Interviewer: The target is a DUF2949 domain-containing protein from Okeania: MEGDRKTTLFLNFLQEELAISAAAISVARKHSEASCGPLPMILWKFGMISLQQLQQIFDWHESYDSNTLCYDRPI

The starting antibody Fv is: VH: QVQLVQSGAEVKKPGASVKVSCKAFGYTFALHFIHWVRQAPGQGLEWVGWIFPLFGYTNYAQKFQGRVTMTRDTSISTAYMELSRLRSDDTAVYYCARGDNETGELDIWGQGTMVTVSS VL: DIQMTQSPSSVSASVGDRVTIACRASESVGKMLNWYQQRPGKAPQLLIYAASNLHSGVPSRFSGSGSGTDFTLTINSLQPEDFATYYCQQDYTDRPTFGGGTKLEIK

Predicted structure:
């Protein structure tokens, strides 16, 4: 429960602040698991977010003041 | 121009399967979601599922889980929906629609395919 | 799954009238709420996305508002072509769901 707190907050940020579709997030998460690639780079690579939104994601991670989100670091 | 063109009407008996096709024109097929939405006569819209064609990843409405399979052939820009073990309440018009890649709304719709299930 | 409830199920109105259609979600969907128009015998067409944004080519007499659980579609100065069925749809989850529809009929 507590271990996924950063992930929950991050996914809420993607949907509610950046208005990224839940379907896009679902596909990107599934592909991230298969490829071990970072979620933000997958979203950007497949045209699901703009470069500006990618920058906002990096800003979010910096302000969260955390080194890890879940067991597998990259989100 | 951007459009989705579906296969023609089908008449099936209970217990059979149906496979509806949806061919995309005028955009990069592999990079946009295809949703399937059905409408029984005189009824509202009901979401069936989506496919992301690049990877073939799918998501289905719970009521169709185990009976629906969504596939695609990216070489011909075509999505498919197959519904098995048909029953009379599967009689509906089946639409394909393109989901906006970033924001998700269904911005382009096919003309619909009538599937009639009768004994 | 999130249930979408539309009200009224039908409304009768005259050309030139102002009509408001409501859509309620069973839990918060933020602003991720779309509106579609379906004329008799035709495929649905997107009207409004993200609660309040008009899709390209949609007349300005259409407007949408709301967030969270309560949303409205407003049609100012009804035209003959606006007599159709209107559906809301949430896409907040990766299993989008539609409202039951509101049929707008000529009085």
């Amino acid at each position: 429960m507590e271990g996924d707190r950063k992930t929950t907050l991050f996914l809420n940020f993607l949907q509610e602040e950046l208005a990224i579709s839940a379907a896009a997030i679902s596909v990107a998460r599934k592909h991230s698991e298969a490829s071990c690639g970072p979620l933000p780079m997958i979203l950007w690579k497949f045209g699901m977010i703009s470069l500006q939104q990618l920058q906002q994601i990096f800003d979010w991670h910096e302000s969260y003041d955390s080194n890890t989100l879940c067991y597998d670091r990259p989100i | 121009q951007v459009q989705l063109v579906q296969s023609g009407a089908e008449v099936k008996k209970p217990g059979a399967s149906v496979k509806v096709s949806c061919k995309a024109f005028g955009y990069t097929f592999a990079l946009h979601f295809i949703h399937w939405v059905r409408q029984a006569p005189g009824q509202g819209l009901e979401w069936v599922g989506w496919i992301f064609p690049l990877f073939g990843y799918t998501n289905y409405a719970q009521k169709f889980q185990g009976r629906v399979t969504m596939t695609r052939d990216t070489s011909i820009s075509t999505a498919y929906m197959e519904l098995s073990r048909l029953r009379s309440d599967d009689t509906a018009v089946y639409y394909c629609a393109r989901g906006d890649n970033e924001t998700g709304e269904l911005d382009i719709w096919g003309q619909g395919t009538m599937v009639t299930v009768s004994s | 799954d999130i249930q979408m409830t539309q009200s009224p199920s039908s409304v009768s109105a005259s050309v030139g009238d102002r009509v408001t259609i409501a859509c309620r979600a069973s839990e918060s969907v933020g602003k991720m709420l779309n509106w579609y128009q379906q004329r008799p015998g035709k495929a649905p067409q997107l009207l409004i996305y993200a609660a309040s944004n008009l899709h390209s080519g949609v007349p300005s007499r259409f407007s949408g508002s709301g967030s969270g659980t309560d949303f409205t579609l407003t049609i100012n100065s009804l035209q003959p072509e606006d007599f159709a069925t209107y559906y809301c749809q949430q896409d907040y989850t990766d299993r989008p769901t539609f409202g039951g529809g509101t049929k707008l009929e000529i009085k």

Designer: Every structure and binding effect here is computed, and none is measured.

Interviewer: True or false: VH F55L, numbering sequentially along each chain, strengthens binding to the target.

Designer: True, predicted binding improves greatly. In CDR-H2, Phe55 rests against target Val27, His31 and Phe46. Leucine keeps His31 and Phe46 but gives up Val27, while VH Phe52 now reaches target Phe46. The smaller side chain may let the neighboring rings settle together more closely. This mutant becomes the incumbent.

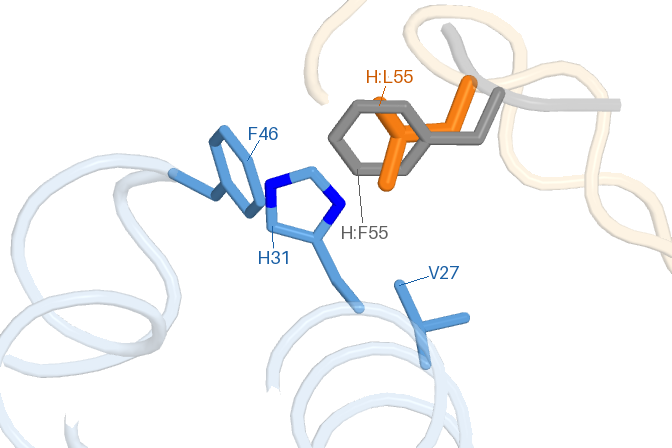
VH F55L, with the old side chain gray, the new one orange, and target Val27, His31 and Phe46 blue. Dashes in these pictures mark polar contacts in a single prediction; some don't hold up in repeat predictions, and the text doesn't count them.

Interviewer: Would VH N101S make the binder better?

Designer: Probably not; predicted binding looks unchanged. Asn101 in CDR-H3 hydrogen-bonds to the backbone of target Gly47, whereas serine only grazes Gly47 and Met48. That bond apparently adds little, and the incumbent stays.

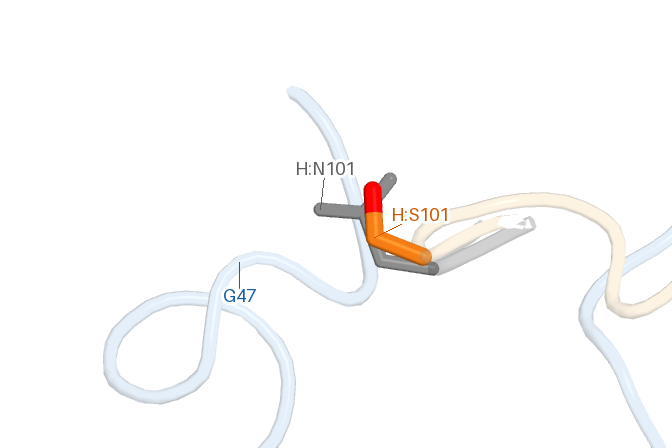
VH N101S beside target Gly47.

Interviewer: I'm worried VH Y57D might wreck binding. Should I be?

Designer: Yes, binding is predicted to worsen sharply. Tyr57 in CDR-H2 lies along a target helix at Val27, Lys30 and His31. Aspartate still touches Val27 and His31, and makes a salt bridge to Lys30 and a hydrogen bond to His31. Those polar links seem a poor substitute for a broad ring, so tyrosine stays.

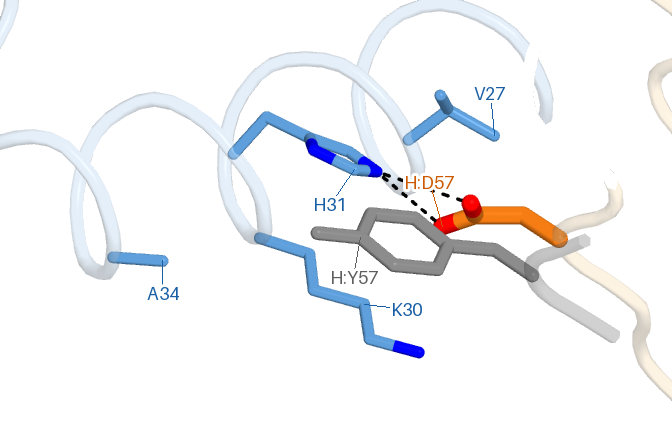
VH Y57D with target Val27, Lys30, His31 and Ala34.

Interviewer: Is binding gained or reduced with VH Y57I?

Designer: Reduced, and heavily, in the prediction. Isoleucine keeps tyrosine's contact with target Val27 and Lys30 but misses His31. The backbone of VH Thr58 picks up a hydrogen bond to target Lys30, and VH Asn101 meets target Met48, without rescuing the mutant. Being hydrophobic appears insufficient here.

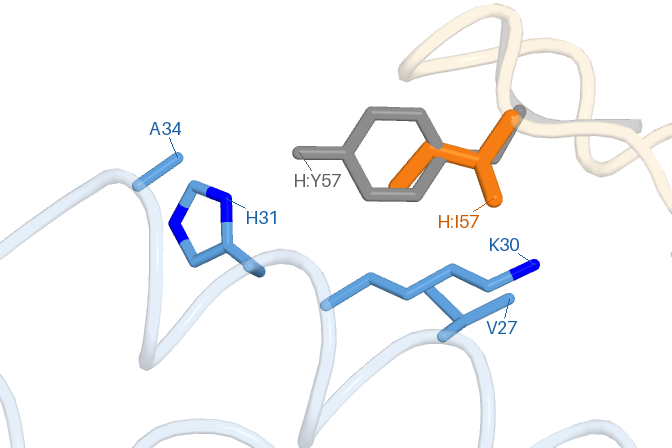
VH Y57I with target Val27, Lys30, His31 and Ala34.

Interviewer: How should VL Y92D be ranked against the incumbent?

Designer: Far below it in predicted binding. Tyr92 in CDR-L3 leans on target Gln15 and hydrogen-bonds to Glu16, while its backbone bonds to Gln15. Aspartate retains only the backbone bond. It also brings a negative charge near target Glu16, so repulsion is a plausible cause.

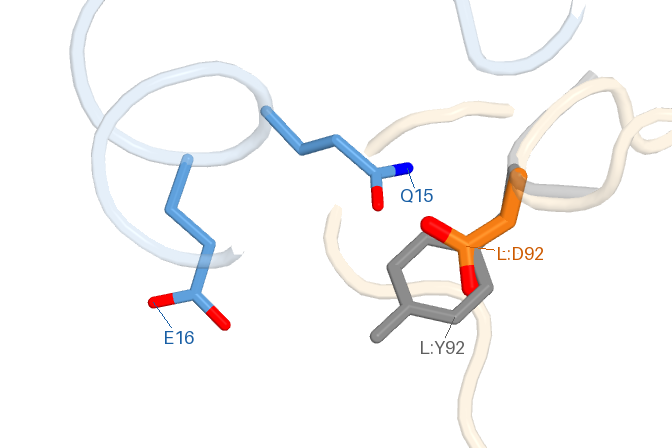
VL Y92D beside target Gln15 and Glu16.

Interviewer: True or false: VH F33H strengthens binding.

Designer: False; computed binding gets much weaker. Phe33 in CDR-H1 covers a nonpolar patch of target Ala23, Ala24, Val27 and Met48. The histidine mutant cannot be placed reliably on the target, so its contacts are unknown. A more polar ring may suit that patch badly, but this is a guess from phenylalanine's surroundings.

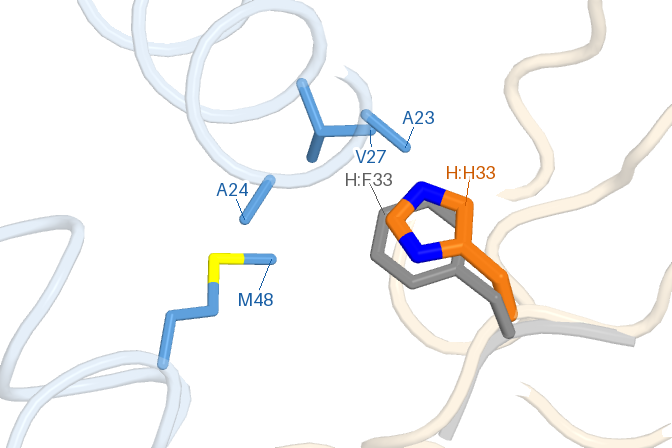
VH F33H, laid onto the incumbent's pose, with target Ala23, Ala24, Val27 and Met48.

Interviewer: Would VL M32H make the binder better?

Designer: Probably, yes; predicted binding improves. Met32 in CDR-L1 simply rests on target Gln15. Histidine keeps that contact, hydrogen-bonds to the Gln15 backbone and extends to target Ala19. A ring that can both pack and hydrogen-bond seems to suit this partly polar spot. The replacement joins VH F55L in the incumbent.

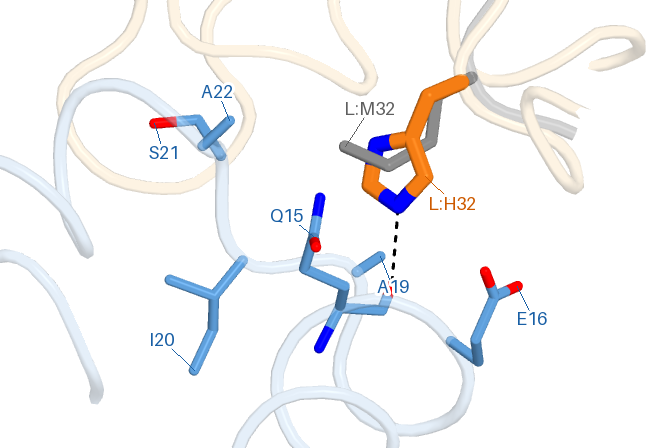
VL M32H with target Gln15, Glu16, Ala19, Ile20, Ser21 and Ala22.

Interviewer: Should I worry that VH Y57L might wreck binding?

Designer: Yes, binding is expected to weaken. Like isoleucine, leucine touches target Val27 and Lys30 but loses His31. This again suggests that tyrosine's long, flat ring covers the helix better than a branched side chain does.

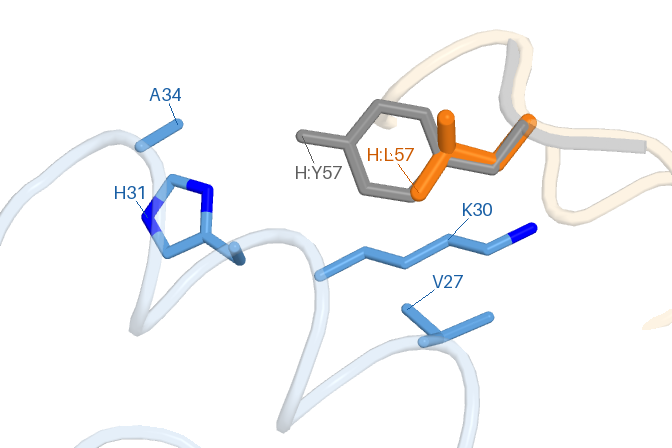
VH Y57L with target Val27, Lys30, His31 and Ala34.

Interviewer: Is binding gained or reduced with VL D94E?

Designer: Neither; it is predicted to stay about the same. At this CDR-L3 position, either acid sits against target Ala22 and Ser26 and hydrogen-bonds to Ser26, so the extra length seems tolerated. VH Glu102 gains a hydrogen bond to target Gln53, with no evident benefit. The incumbent keeps aspartate.

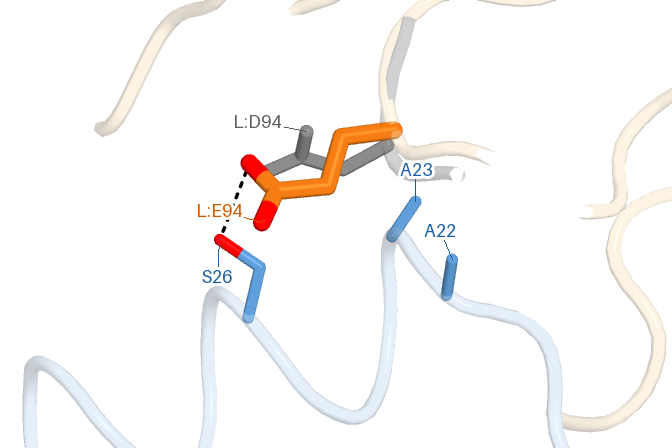
VL D94E beside target Ala22, Ala23 and Ser26.

Interviewer: Where does VH L31T rank against the incumbent?

Designer: Level with it in modelled binding. Leu31 in CDR-H1 lies against target Phe46, which the shorter threonine hardly reaches. That contact looks dispensable, perhaps because CDR-H2 also covers the same ring. Leucine stays.

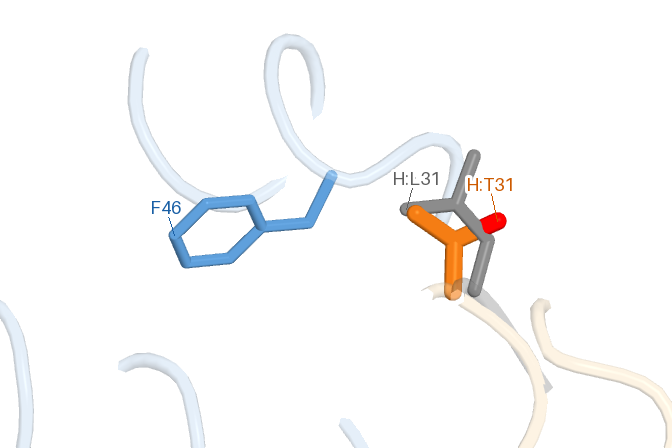
VH L31T beside target Phe46.

Interviewer: True or false: VH Y57E strengthens binding.

Designer: False; predicted binding gets far weaker. Glutamate touches target Val27 and Lys30 and forms a salt bridge with the lysine, but loses tyrosine's contact with His31. As with aspartate, pairing charges probably cannot repay the loss of the ring and the cost of drawing an acid out of water.

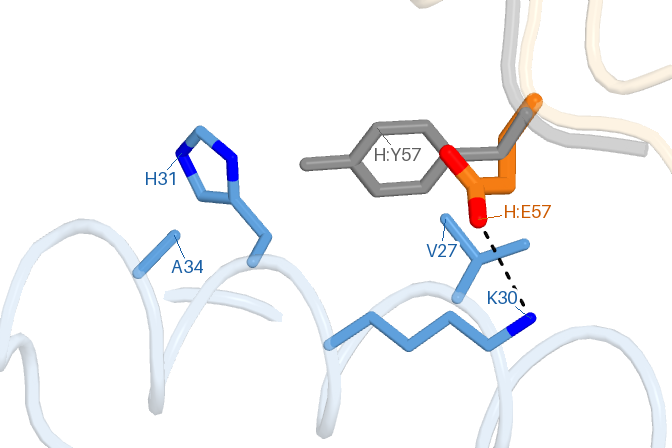
VH Y57E with target Val27, Lys30, His31 and Ala34.

Interviewer: Would VL Y92Q make the binder better?

Designer: Probably not; computed binding looks unchanged. Glutamine keeps the backbone hydrogen bond to target Gln15 but loses the ring's packing there. VL His32 trades its bond to the target Gln15 backbone and its Ala19 contact for a hydrogen bond to Glu16. Tyrosine stays, though its ring seems optional in this setting.

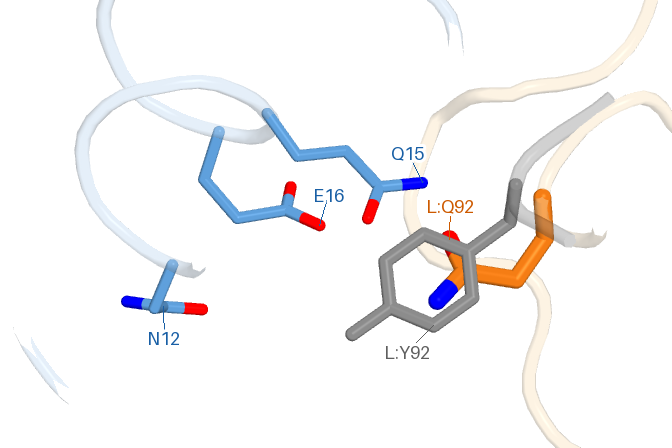
VL Y92Q with target Asn12, Gln15 and Glu16.

Interviewer: I'm worried VH T103R might spoil binding. Should I be?

Designer: Yes, binding is predicted to worsen. Thr103 in CDR-H3 fits against Ala19 in a target loop, whereas arginine only brushes Ala19 and Ser21. VH Trp50 gains contact with target Ser26, but that does not compensate. The long, charged side chain probably cannot tuck in where compact threonine does.

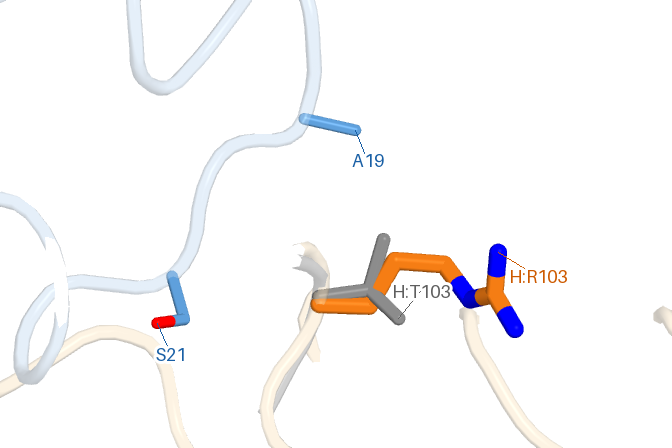
VH T103R beside target Ala19 and Ser21.

Interviewer: Is binding gained or reduced with VH E102N?

Designer: Gained, according to the prediction. Glu102 in CDR-H3 bonds backbone to backbone with target Ser21 and lies against Met48 and Ile49. Asparagine preserves the Ser21 bond and exchanges that packing for hydrogen bonds to target Gln53 and the Met48 backbone. A neutral amide can donate hydrogen bonds as well as accept them, which likely suits this loop better than a charge beside nonpolar residues. This mutant becomes the incumbent.

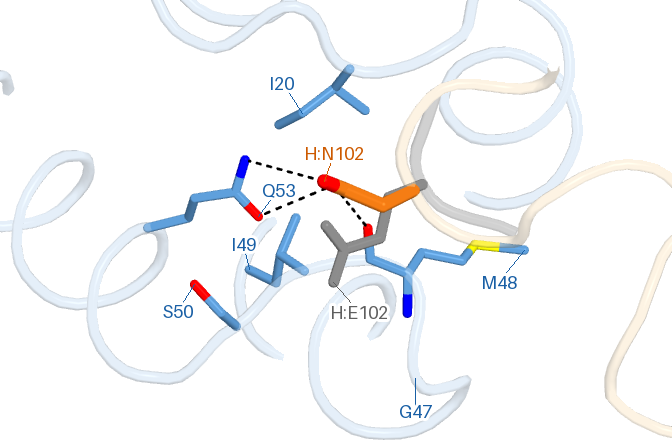
VH E102N with target Ile20, Gly47, Met48, Ile49, Ser50 and Gln53.

Interviewer: How should VL Y92S be ranked against the incumbent?

Designer: Level with it in predicted binding, so tyrosine stays. Serine holds the backbone bond to target Gln15 but drops tyrosine's packing there and its hydrogen bond to Glu16. VL His32 bonds to target Glu16 instead and leaves Ala19. Tolerance of serine and glutamine points to charge as aspartate's problem, although the aspartate mutant also lacks VL His32, which may cushion the others.

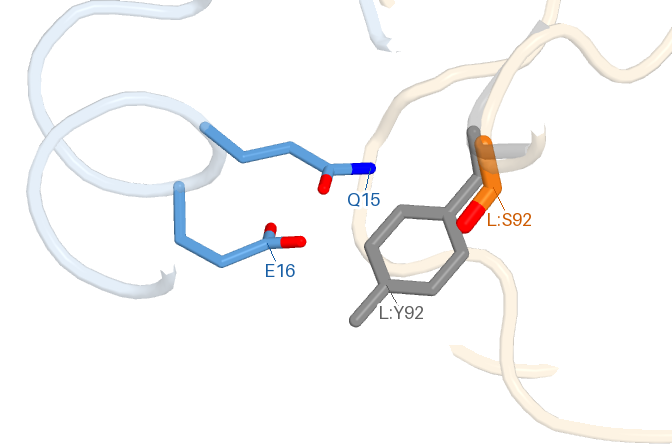
VL Y92S beside target Gln15 and Glu16.

Interviewer: Which design ranks highest overall?

Designer: The one carrying VH F55L, VH E102N and VL M32H. Its predicted binding is far better than the starting design's, and its interface is modelled with confidence: VH: QVQLVQSGAEVKKPGASVKVSCKAFGYTFALHFIHWVRQAPGQGLEWVGWIFPLLGYTNYAQKFQGRVTMTRDTSISTAYMELSRLRSDDTAVYYCARGDNNTGELDIWGQGTMVTVSS VL: DIQMTQSPSSVSASVGDRVTIACRASESVGKHLNWYQQRPGKAPQLLIYAASNLHSGVPSRFSGSGSGTDFTLTINSLQPEDFATYYCQQDYTDRPTFGGGTKLEIK

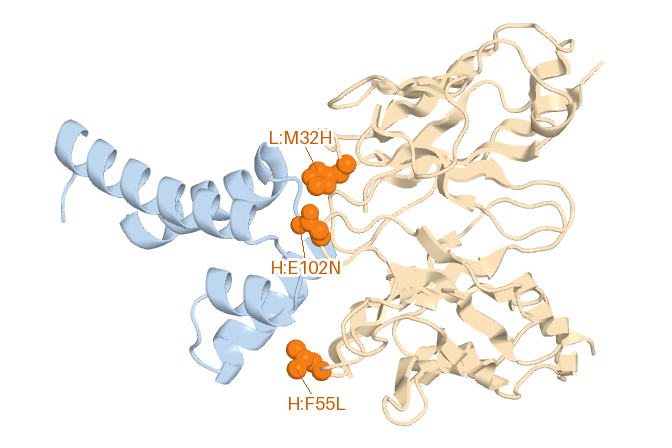
The whole final complex, with the target pale blue, the binder pale orange, and side chains that differ from the start as orange spheres.

Interviewer: What does this target want from a binder?

Designer: The predictions favor a nonpolar core from VH. Phe33, Trp50 and Phe52 together cover target Ala23, Ala24, Val27 and Met48, while VH Phe52, Leu54 and Leu55 gather around target Phe46. Leucine is much preferred to phenylalanine at VH 55. At VH 57, tyrosine spans target Val27, Lys30 and His31 and outranks every alternative tried.

Around that core, they favor neutral hydrogen-bonding side chains that reach the target's backbone: VH Asn102 at Met48, with a further bond to the target's Gln53, and VL His32 at Gln15. There is latitude for threonine at VH 31, serine at VH 101, glutamate at VL 94, and glutamine or serine at VL 92.

They disfavor histidine at VH 33, acidic or branched aliphatic side chains at VH 57, arginine at VH 103, and aspartate at VL 92 near target Glu16. In particular, a salt bridge to target Lys30 is predicted to be a poor trade for the tyrosine ring.